Biochemist: The site on this bacterial DUF86 domain-containing protein mixes greasy side chains with charged ones, so a binder has to cover hydrophobic surface without stranding a charge. Our starting point is a 74-residue minibinder.

Target: MINKTLIKDRLVLLDNYLDALRSLASLPKNAFMSDKRNAAATESFLRRSLEAIFDIGRHILAKSGRMDMAAEYKAIAKGLEDIGVVDTALSEKLVQMAGYRNRLVHMYGIISDEELYDIITTELGDIREFIAAIKEYIN

Starting binder: QNKGWYSGKYEFIIRAFKKIIKMAKEEGDFEEAERLQDELNRFLDDSDIDKDEVIEMLIKYYAKYLKRRKKKKQ

Modelled complex:
């Protein structure tokens, strides 16, 4: 019932986005800030990563008979916890990530380059943790 | 310790208000700019305001002025 091929394809995309984000995060702060293209690439890869995460979550909920929790990203986070795919700590991080995706999509022009750098140097572990949880679930 | 993806919500809201007020003034919408300044002042004075509701309101204003900017470039 779960389409594991679809999930694995999305995880490949997510791994690629994460690698790109790590590369950007490896720059010293002054190097990151000196080129506007770094912030633009960071926005794109962050947004795509968050969308892939919630696309995977939505698919799992739909195939688990929980379409009632698939309409909004914050509900997807709680739905994944309810069915045991993610633990409470990761669910709470996914709720935060849903809110951040909303800011990226609707208010990117207000997010500072420094804030983007701070996110990718401190929060990418949450993306890795999600990937690990999904791999365990579909194994 | 680190609040993660939530950090900076307060500072973000202030930056958003200031940006949108500037955009309203640039469009000649001085009555709306004044109302937005009053809303910013209330946000600064009241620590119990729901930040997510404020962000949702700011999204609507930001989208409005971005749309007007695109029309002028055409």
């Amino acid at each position: 019932m779960i389409n594991k091929t679809l999930i694995k394809d999305r995880l490949v995309l997510l791994d690629n986005y994460l690698d790109a984000l790590r590369s950007l995060a490896s720059l010293p702060k002054n190097a990151f800030m000196s080129d506007k293209r770094n912030a633009a690439a960071t926005e794109s890869f962050l947004r795509r990563s968050l969308e892939a995460i919630f696309d995977i979550g939505r698919h799992i909920l739909a195939k688990s008979g929980r379409m009632d929790m698939a309409a909004e990203y914050k509900a997807i986070a709680k739905g994944l916890e309810d069915i045991g795919v993610v633990d409470t700590a990761l669910s709470e991080k996914l709720v935060q990530m849903a809110g951040y995706r909303n800011r990226l999509v609707h208010m990117y022009g207000i997010i500072s380059d420094e804030e983007l750098y701070d996110i990718i140097t401190t929060e990418l572990g949450d993306i890795r943790e999600f990937i690990a949880a999904i791999k365990e679930y579909i194994n | 310790q680190n609040k993660g993806w939530y950090s900076g919500k307060y500072e973000f809201i202030i930056r958003a208000f200031k940006k949108i007020i500037k955009m309203a003034k640039e469009e000649g919408d001085f009555e709306e700019a004044e109302r937005l300044q009053d809303e910013l002042n209330r946000f600064l004075d009241d620590s119990d305001i729901d930040k997510d509701e404020v962000i949702e309101m700011l999204i609507k204003y930001y989208a409005k002025y971005l749309k007007r900017r695109k029309k002028k470039k055409q």

Structural biologist: All the structures and binding outcomes here are computed, and none has been measured. In the starting model, the binder meets the target through an N-terminal loop and helices 1 and 3. Each mutant is compared with the template, the best design so far.

Biochemist: Does F12H + A16F hurt or help binding?

Structural biologist: It hurts badly, by prediction. In helix 1, F12 lies against target R103, M107, I110 and I111, and A16 against target I110. The mutant has no reliable placement. Histidine may be too polar for that patch, or phenylalanine too bulky for alanine's space.

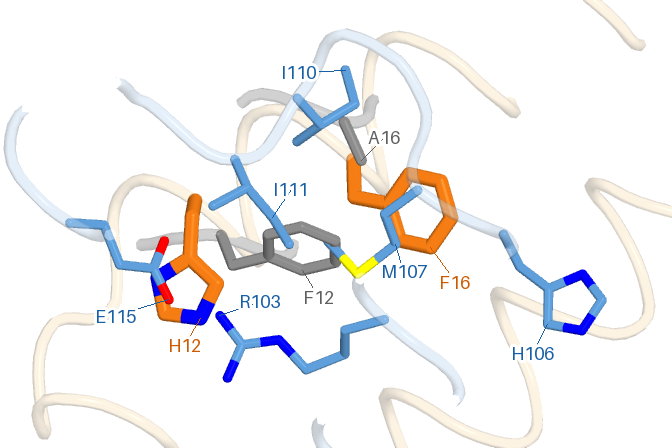
F12H + A16F near target M107, I110 and I111, with old side chains gray, new ones orange and target residues blue. Throughout, dashed lines are the polar contacts of just the one model drawn; a bond that most other predictions lack is treated as absent in the text.

Biochemist: How does A16M + L58M + I59Y compare with the template?

Structural biologist: It is predicted to bind far more weakly. Besides A16 on target I110, the template has I59 of helix 3 against target H106 and M107, while L58 only grazes M107. No dependable complex emerges. Larger residues at 16 and 59 could crowd the interface, but their effects are inseparable here.

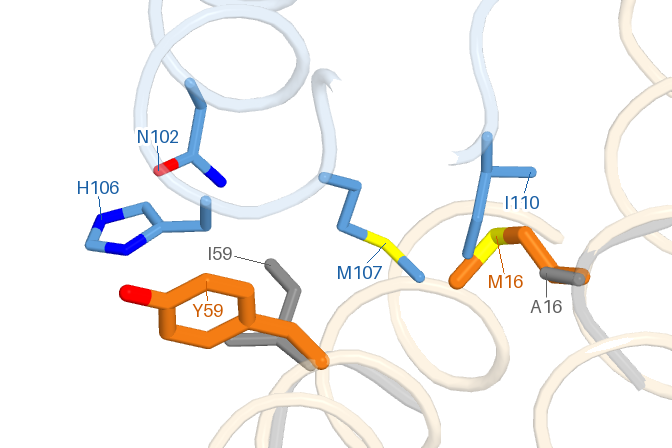
I59Y and A16M overlaid on the template's pose, near target H106, M107 and I110.

Biochemist: Would W5Q + Y6N + R15T be a step backward?

Structural biologist: Yes, predicted binding worsens sharply, and the pose is uncertain. W5 nestles among target L46, L50, Q96, M97, Y100, I119 and E123 and hydrogen-bonds to D126. Y6 touches target Q96, while R15 pairs with target E115 and bonds to the I110 backbone. I suspect the tryptophan most, since glutamine cannot fill its space.

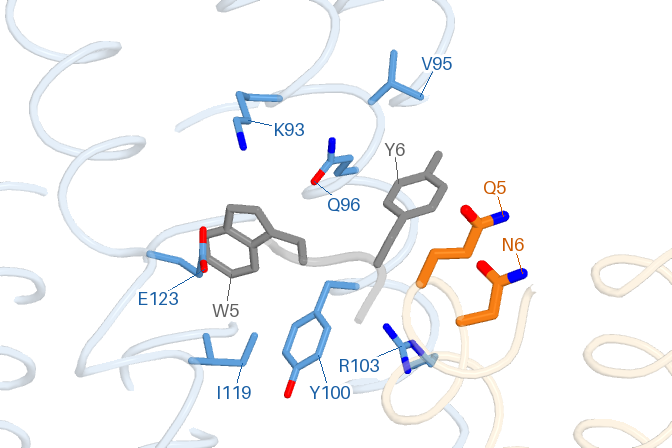
W5Q and Y6N overlaid on the template's pose, near target Q96, Y100 and I119.

Biochemist: Does G4Y + K60P still hold onto the target as well?

Structural biologist: Yes, and it is predicted to hold better. G4 only skims the target, whereas Y4 rests against target I119, T122 and E123, its backbone bonding to E123. Position 60 makes no lasting contact either way. Binder W5 trades its backbone bond to Q96 for a bond to E123, and binder K9 and K19 gain bonds to Q96 and the G109 backbone. The ring may help, though proline could contribute indirectly. This becomes the template.

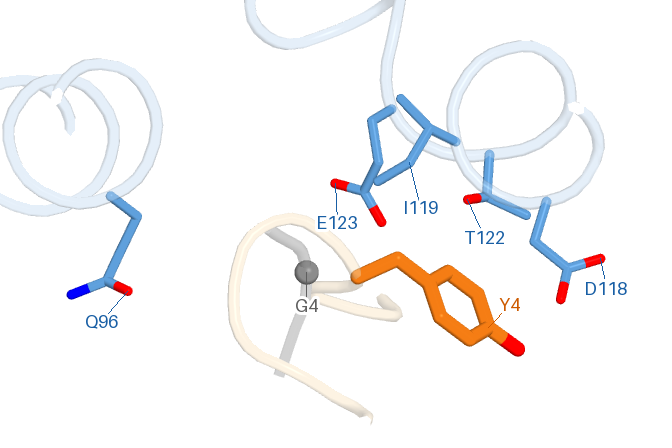
G4Y beside target I119, T122 and E123.

Biochemist: Does Y6L + L58T help or hurt?

Structural biologist: The prediction is that it hurts greatly, leaving no trustworthy pose. Y6 lay against target Q96, and L58 brushed target M107. Such modest contacts hardly explain it. Threonine is a poorer helix former than leucine and might unsettle helix 3.

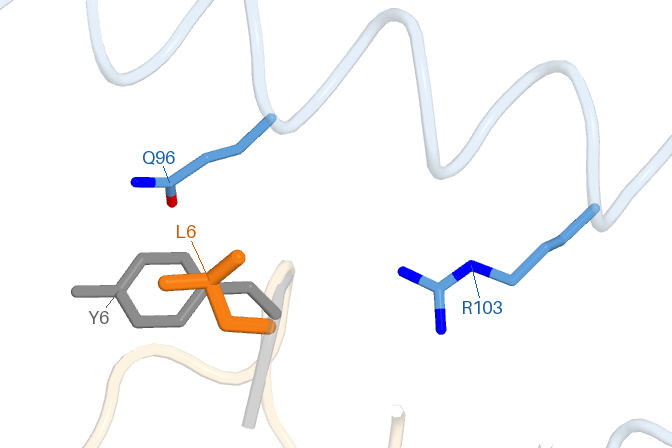
Y6L near target Q96 and R103.

Biochemist: How does F12Y + I59V bind by comparison?

Structural biologist: Much more weakly, in the prediction. Y12 keeps target R103, I110 and I111, but exchanges packing against M107 for a hydrogen bond to its backbone. V59 still reaches target H106 and M107. Burying a hydroxyl may be costly, or the shorter valine may fit loosely.

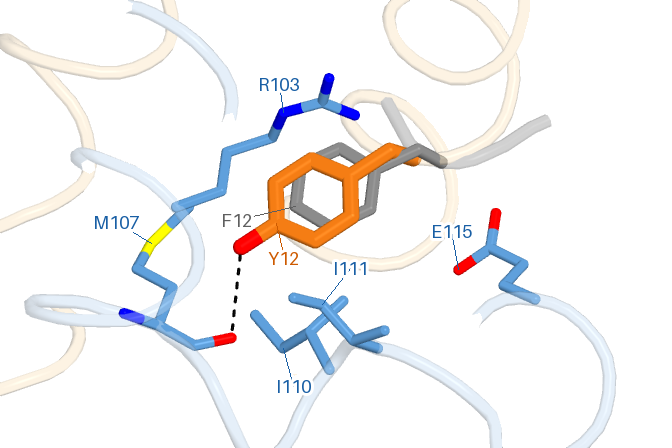
F12Y among target R103, M107, I110 and I111.

Biochemist: Is Y4F + R15Q a step backward?

Structural biologist: Yes, a large predicted one, with no convincing placement. Y4 covered target I119, T122 and E123, and R15 formed a salt bridge with target E115. Phenylalanine keeps the ring without its hydroxyl, and glutamine drops the charge. Either loss could matter.

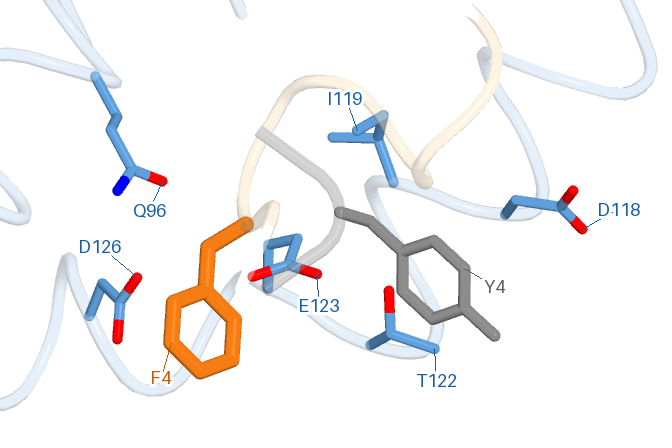
Y4F near target I119, T122 and E123.

Biochemist: Does R15D + L58R hold on as well as the template?

Structural biologist: No, it is expected to hold far less well, and its position is unresolved. Aspartate replaces the partner of target E115 with a like charge, while arginine puts a charge where L58 grazed target M107. Both are plausible liabilities.

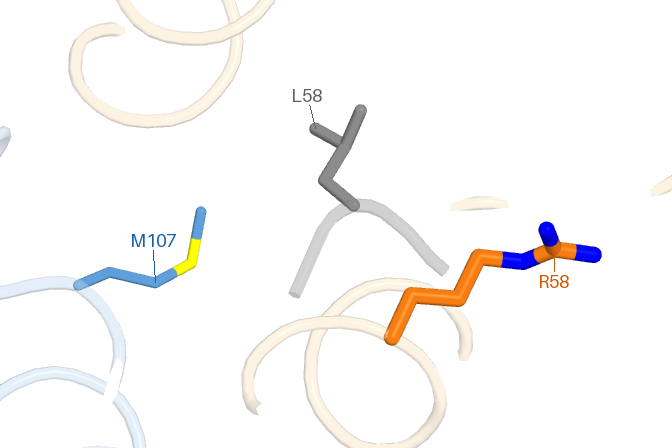
L58R overlaid on the template's pose, near target M107.

Biochemist: Does Y4G + Y6N + K9R hurt or help?

Structural biologist: It helps greatly, according to the prediction. G4 gives up the ring's packing but keeps the backbone bond to target E123. N6 still touches target Q96. K9 bonded to Q96 and lay against target R103, whereas R9 only brushes R103. Binder W5 swaps its E123 bond back for the backbone bond to Q96, and binder K19 moves from bonding to G109 to resting on I110.

The contacts don't readily explain so large a gain, though smaller neighbors may let W5 settle better. This is the new template, with P60 retained.

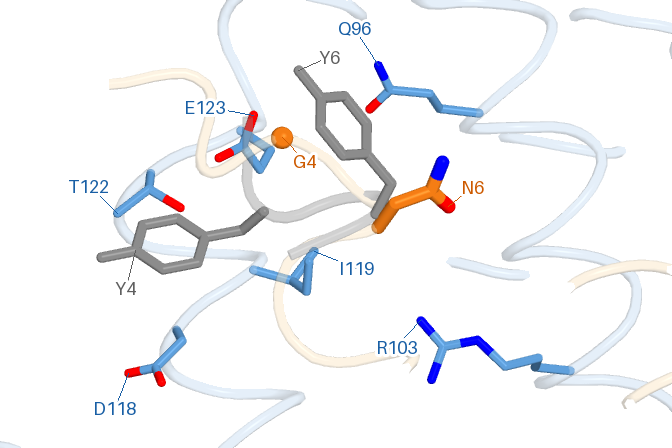
Y4G and Y6N near target Q96, I119 and E123.

Biochemist: How does D45A + K71E + K73A compare?

Structural biologist: It is predicted to bind about as the template does. D45 in helix 2 and the loop lysines make no persistent target contact, nor do their replacements. Binder K19 slips off target I110 at no evident cost. The template stays.

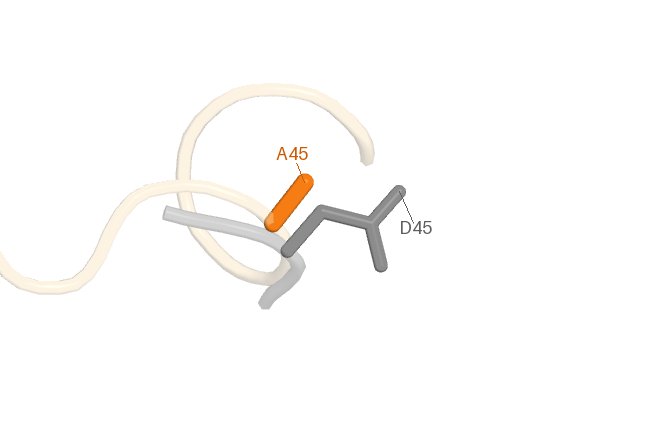
D45A, with no target residue close enough to draw.

Biochemist: Would E31D + S47G + D48S set us back?

Structural biologist: No, the prediction is more like standing still. These positions, in helix 2 and a loop, stay clear of the target before and after, which probably explains their tolerance. We keep the template.

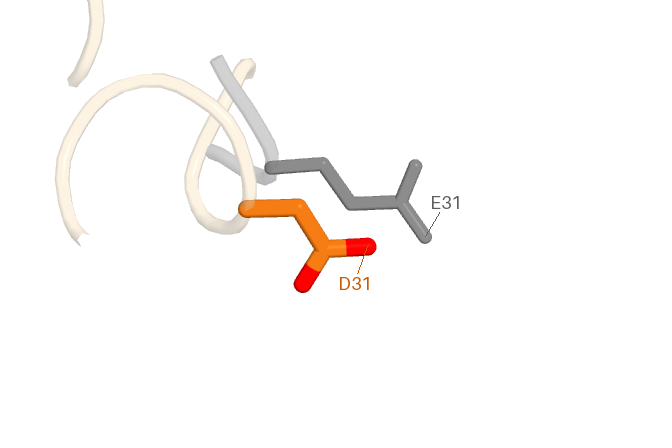
E31D, with no target residue near enough to show.

Biochemist: Does E56L + Y62L hold on as well?

Structural biologist: No, its modelled grip is weaker. In helix 3, E56 hydrogen-bonds to target N102, which leucine cannot do, and L56 loses touch with the target. L62 still meets target M107 and I110, but offers less surface than tyrosine. Either change could account for the decline.

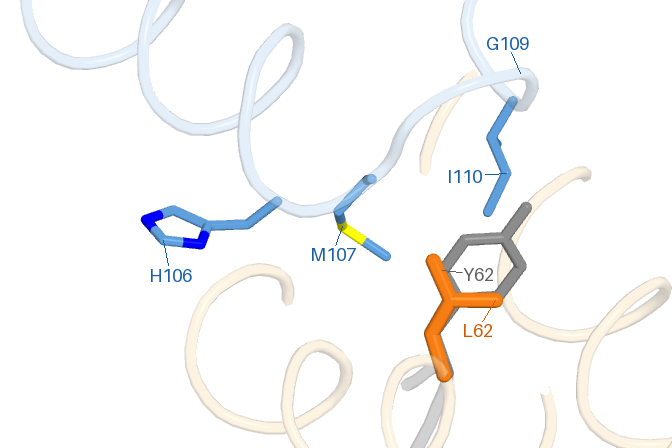
Y62L beside target M107 and I110.

Biochemist: Does N41D + R68K help or hurt?

Structural biologist: Neither, by prediction, so the template stands. Position 41 in helix 2 and position 68 in helix 3 have no regular contact with the target in either version, and both stay polar.

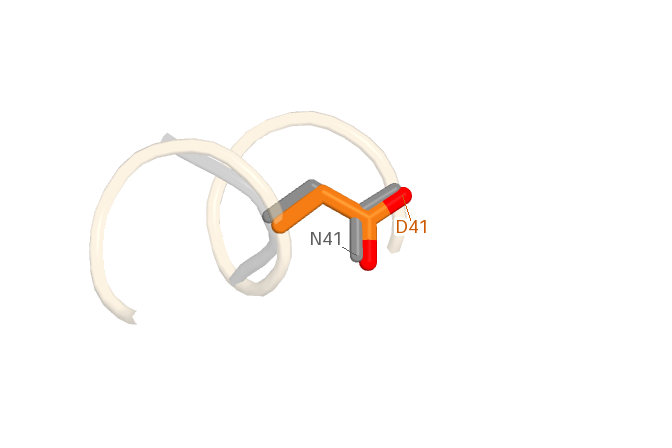
N41D, with no target residue within drawing range.

Biochemist: How does R9L + F12L bind relative to the template?

Structural biologist: About equally, in the model, and it is not carried forward. L9 sits more fully against target R103 than R9 did. L12 keeps target R103, I110 and I111 but loses M107. Binder N6 and D52 gain a hydrogen bond and a salt bridge, respectively, with R103, and D52 also nestles against target K74. So 12 need not be aromatic, at least with these possible compensations.

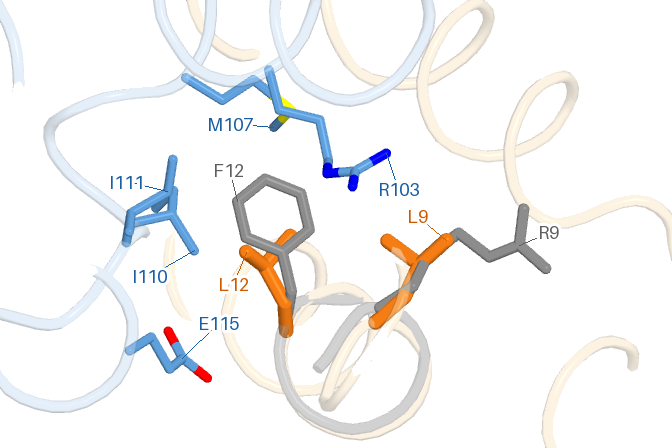
F12L and R9L near target R103, M107, I110 and I111.

Biochemist: Is G4E + I55D a step backward?

Structural biologist: Yes, computed binding falls steeply. E4 touches target Q96 and loses the backbone bond to E123, whose charge may repel it. I55 in helix 3 lay against target R103; D55 meets both R103 and M107, possibly burying an acid in a greasy spot. Binder N6 gains a bond to R103, but binder R9 now presses against that same arginine, bringing positive charges together.

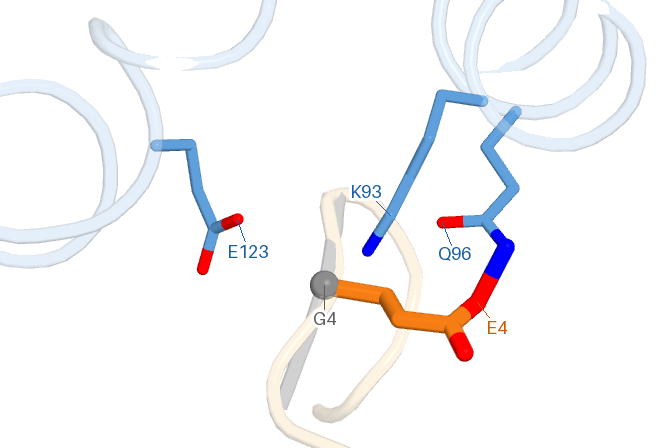
G4E near target K93, Q96 and E123.

Biochemist: Does R15Q + K19Q keep its hold?

Structural biologist: Yes, just about as well, the prediction says, and the template remains. Q15 loses arginine's bond to the backbone of target I110 and only skims that residue, while Q19 rests on I110 as lysine did. Neither charge seems essential here. That casts suspicion on Y4F in the earlier R15Q mutant, although R15 had a salt bridge in that template.

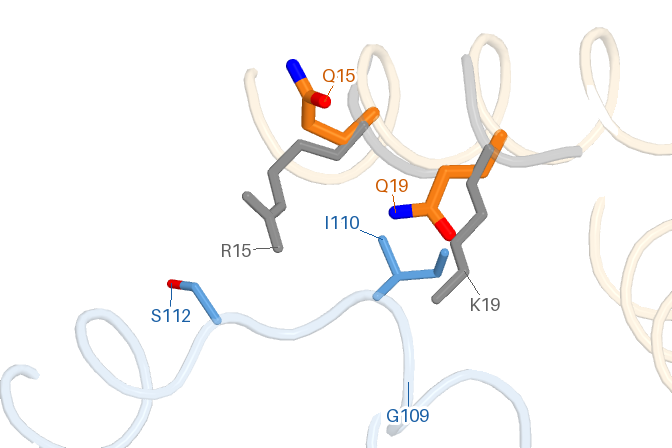
R15Q and K19Q near target G109, I110 and S112.

Biochemist: Does R15N + L58Y hurt or help?

Structural biologist: It is predicted to hurt severely. N15 loses the backbone bond to target I110, and Y58 loses leucine's light touch on target M107. Helix 3 seems to shift: binder D52 and I55 release target K74 and R103, while binder E56 and A63 pick up K74 and H106. Binder K3 also gains a backbone bond to E123. Since glutamine lost the same bond at 15 harmlessly, I suspect Y58, though asparagine could weaken helix 1.

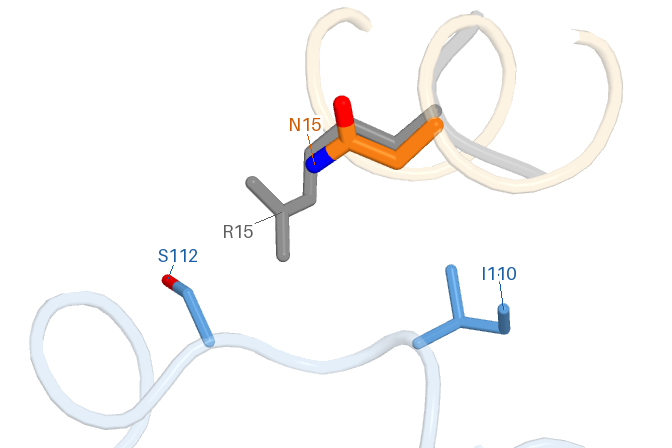
R15N near target I110 and S112.

Biochemist: How does W5Q + A16N compare?

Structural biologist: Predicted binding is far weaker, with no credible pose. Glutamine removes the large ring from the pocket lined by target L46, L50, M97, Y100, I119 and I127, and asparagine puts a polar group where A16 met target I110. Both plausibly spoil hydrophobic packing.

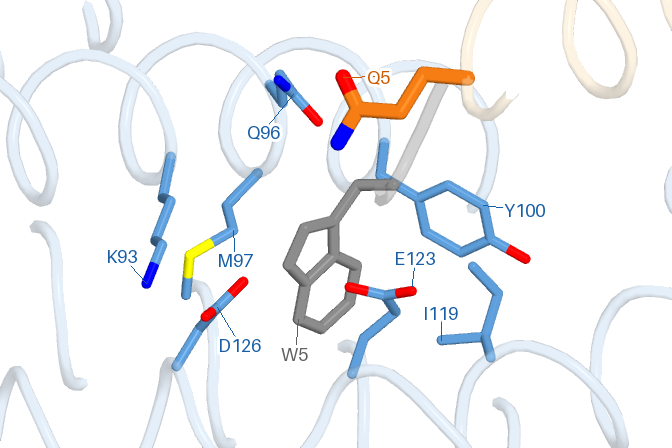
W5Q overlaid on the template's pose, near target M97, Y100, I119 and D126.

Biochemist: Which design comes out best overall?

Structural biologist: The template reached with Y4G + Y6N + K9R. Position 4 has returned to glycine, so it differs from the start by Y6N + K9R + K60P. It is predicted to bind far better than the start, with a confidently modelled interface.

Final binder: QNKGWNSGRYEFIIRAFKKIIKMAKEEGDFEEAERLQDELNRFLDDSDIDKDEVIEMLIPYYAKYLKRRKKKKQ

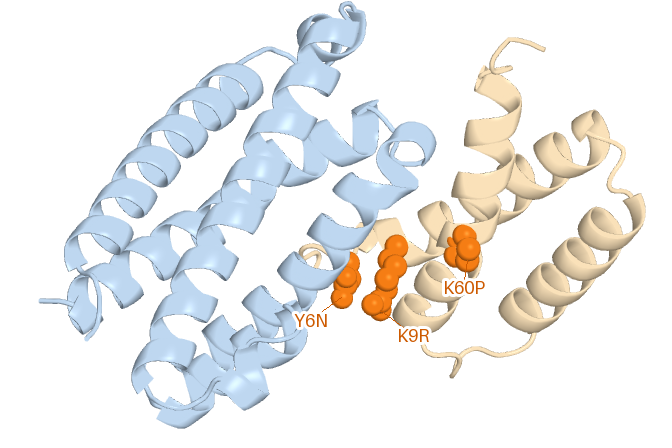
The final complex, with the target pale blue, the binder pale orange and side chains that differ from the start as orange spheres.

Biochemist: What does this target want from a binder?

Structural biologist: The predictions favor tryptophan at binder position 5, filling the hydrophobic pocket while bonding to target D126 and, through its backbone, to Q96 and R103. Beside it, they favor G4, whose backbone bonds to target E123, and the modest polar N6.

Along target R103, H106, M107, I110 and I111, they favor nonpolar packing: phenylalanine or possibly leucine at binder 12, a small A16, and I55, I59 and Y62. Binder D52 and E56 supply polar partners for target K74 and N102. L58 looks worth keeping despite its slight contact, since every mutant replacing it fares much worse. Binder 15 and 19 accept glutamine, and the distant positions tried are forgiving.

The predictions argue against shrinking W5, enlarging A16, adding polar groups at 12, or placing acids at 4, 15 or 55. Every mutation came with others, so these preferences remain inferences from combinations.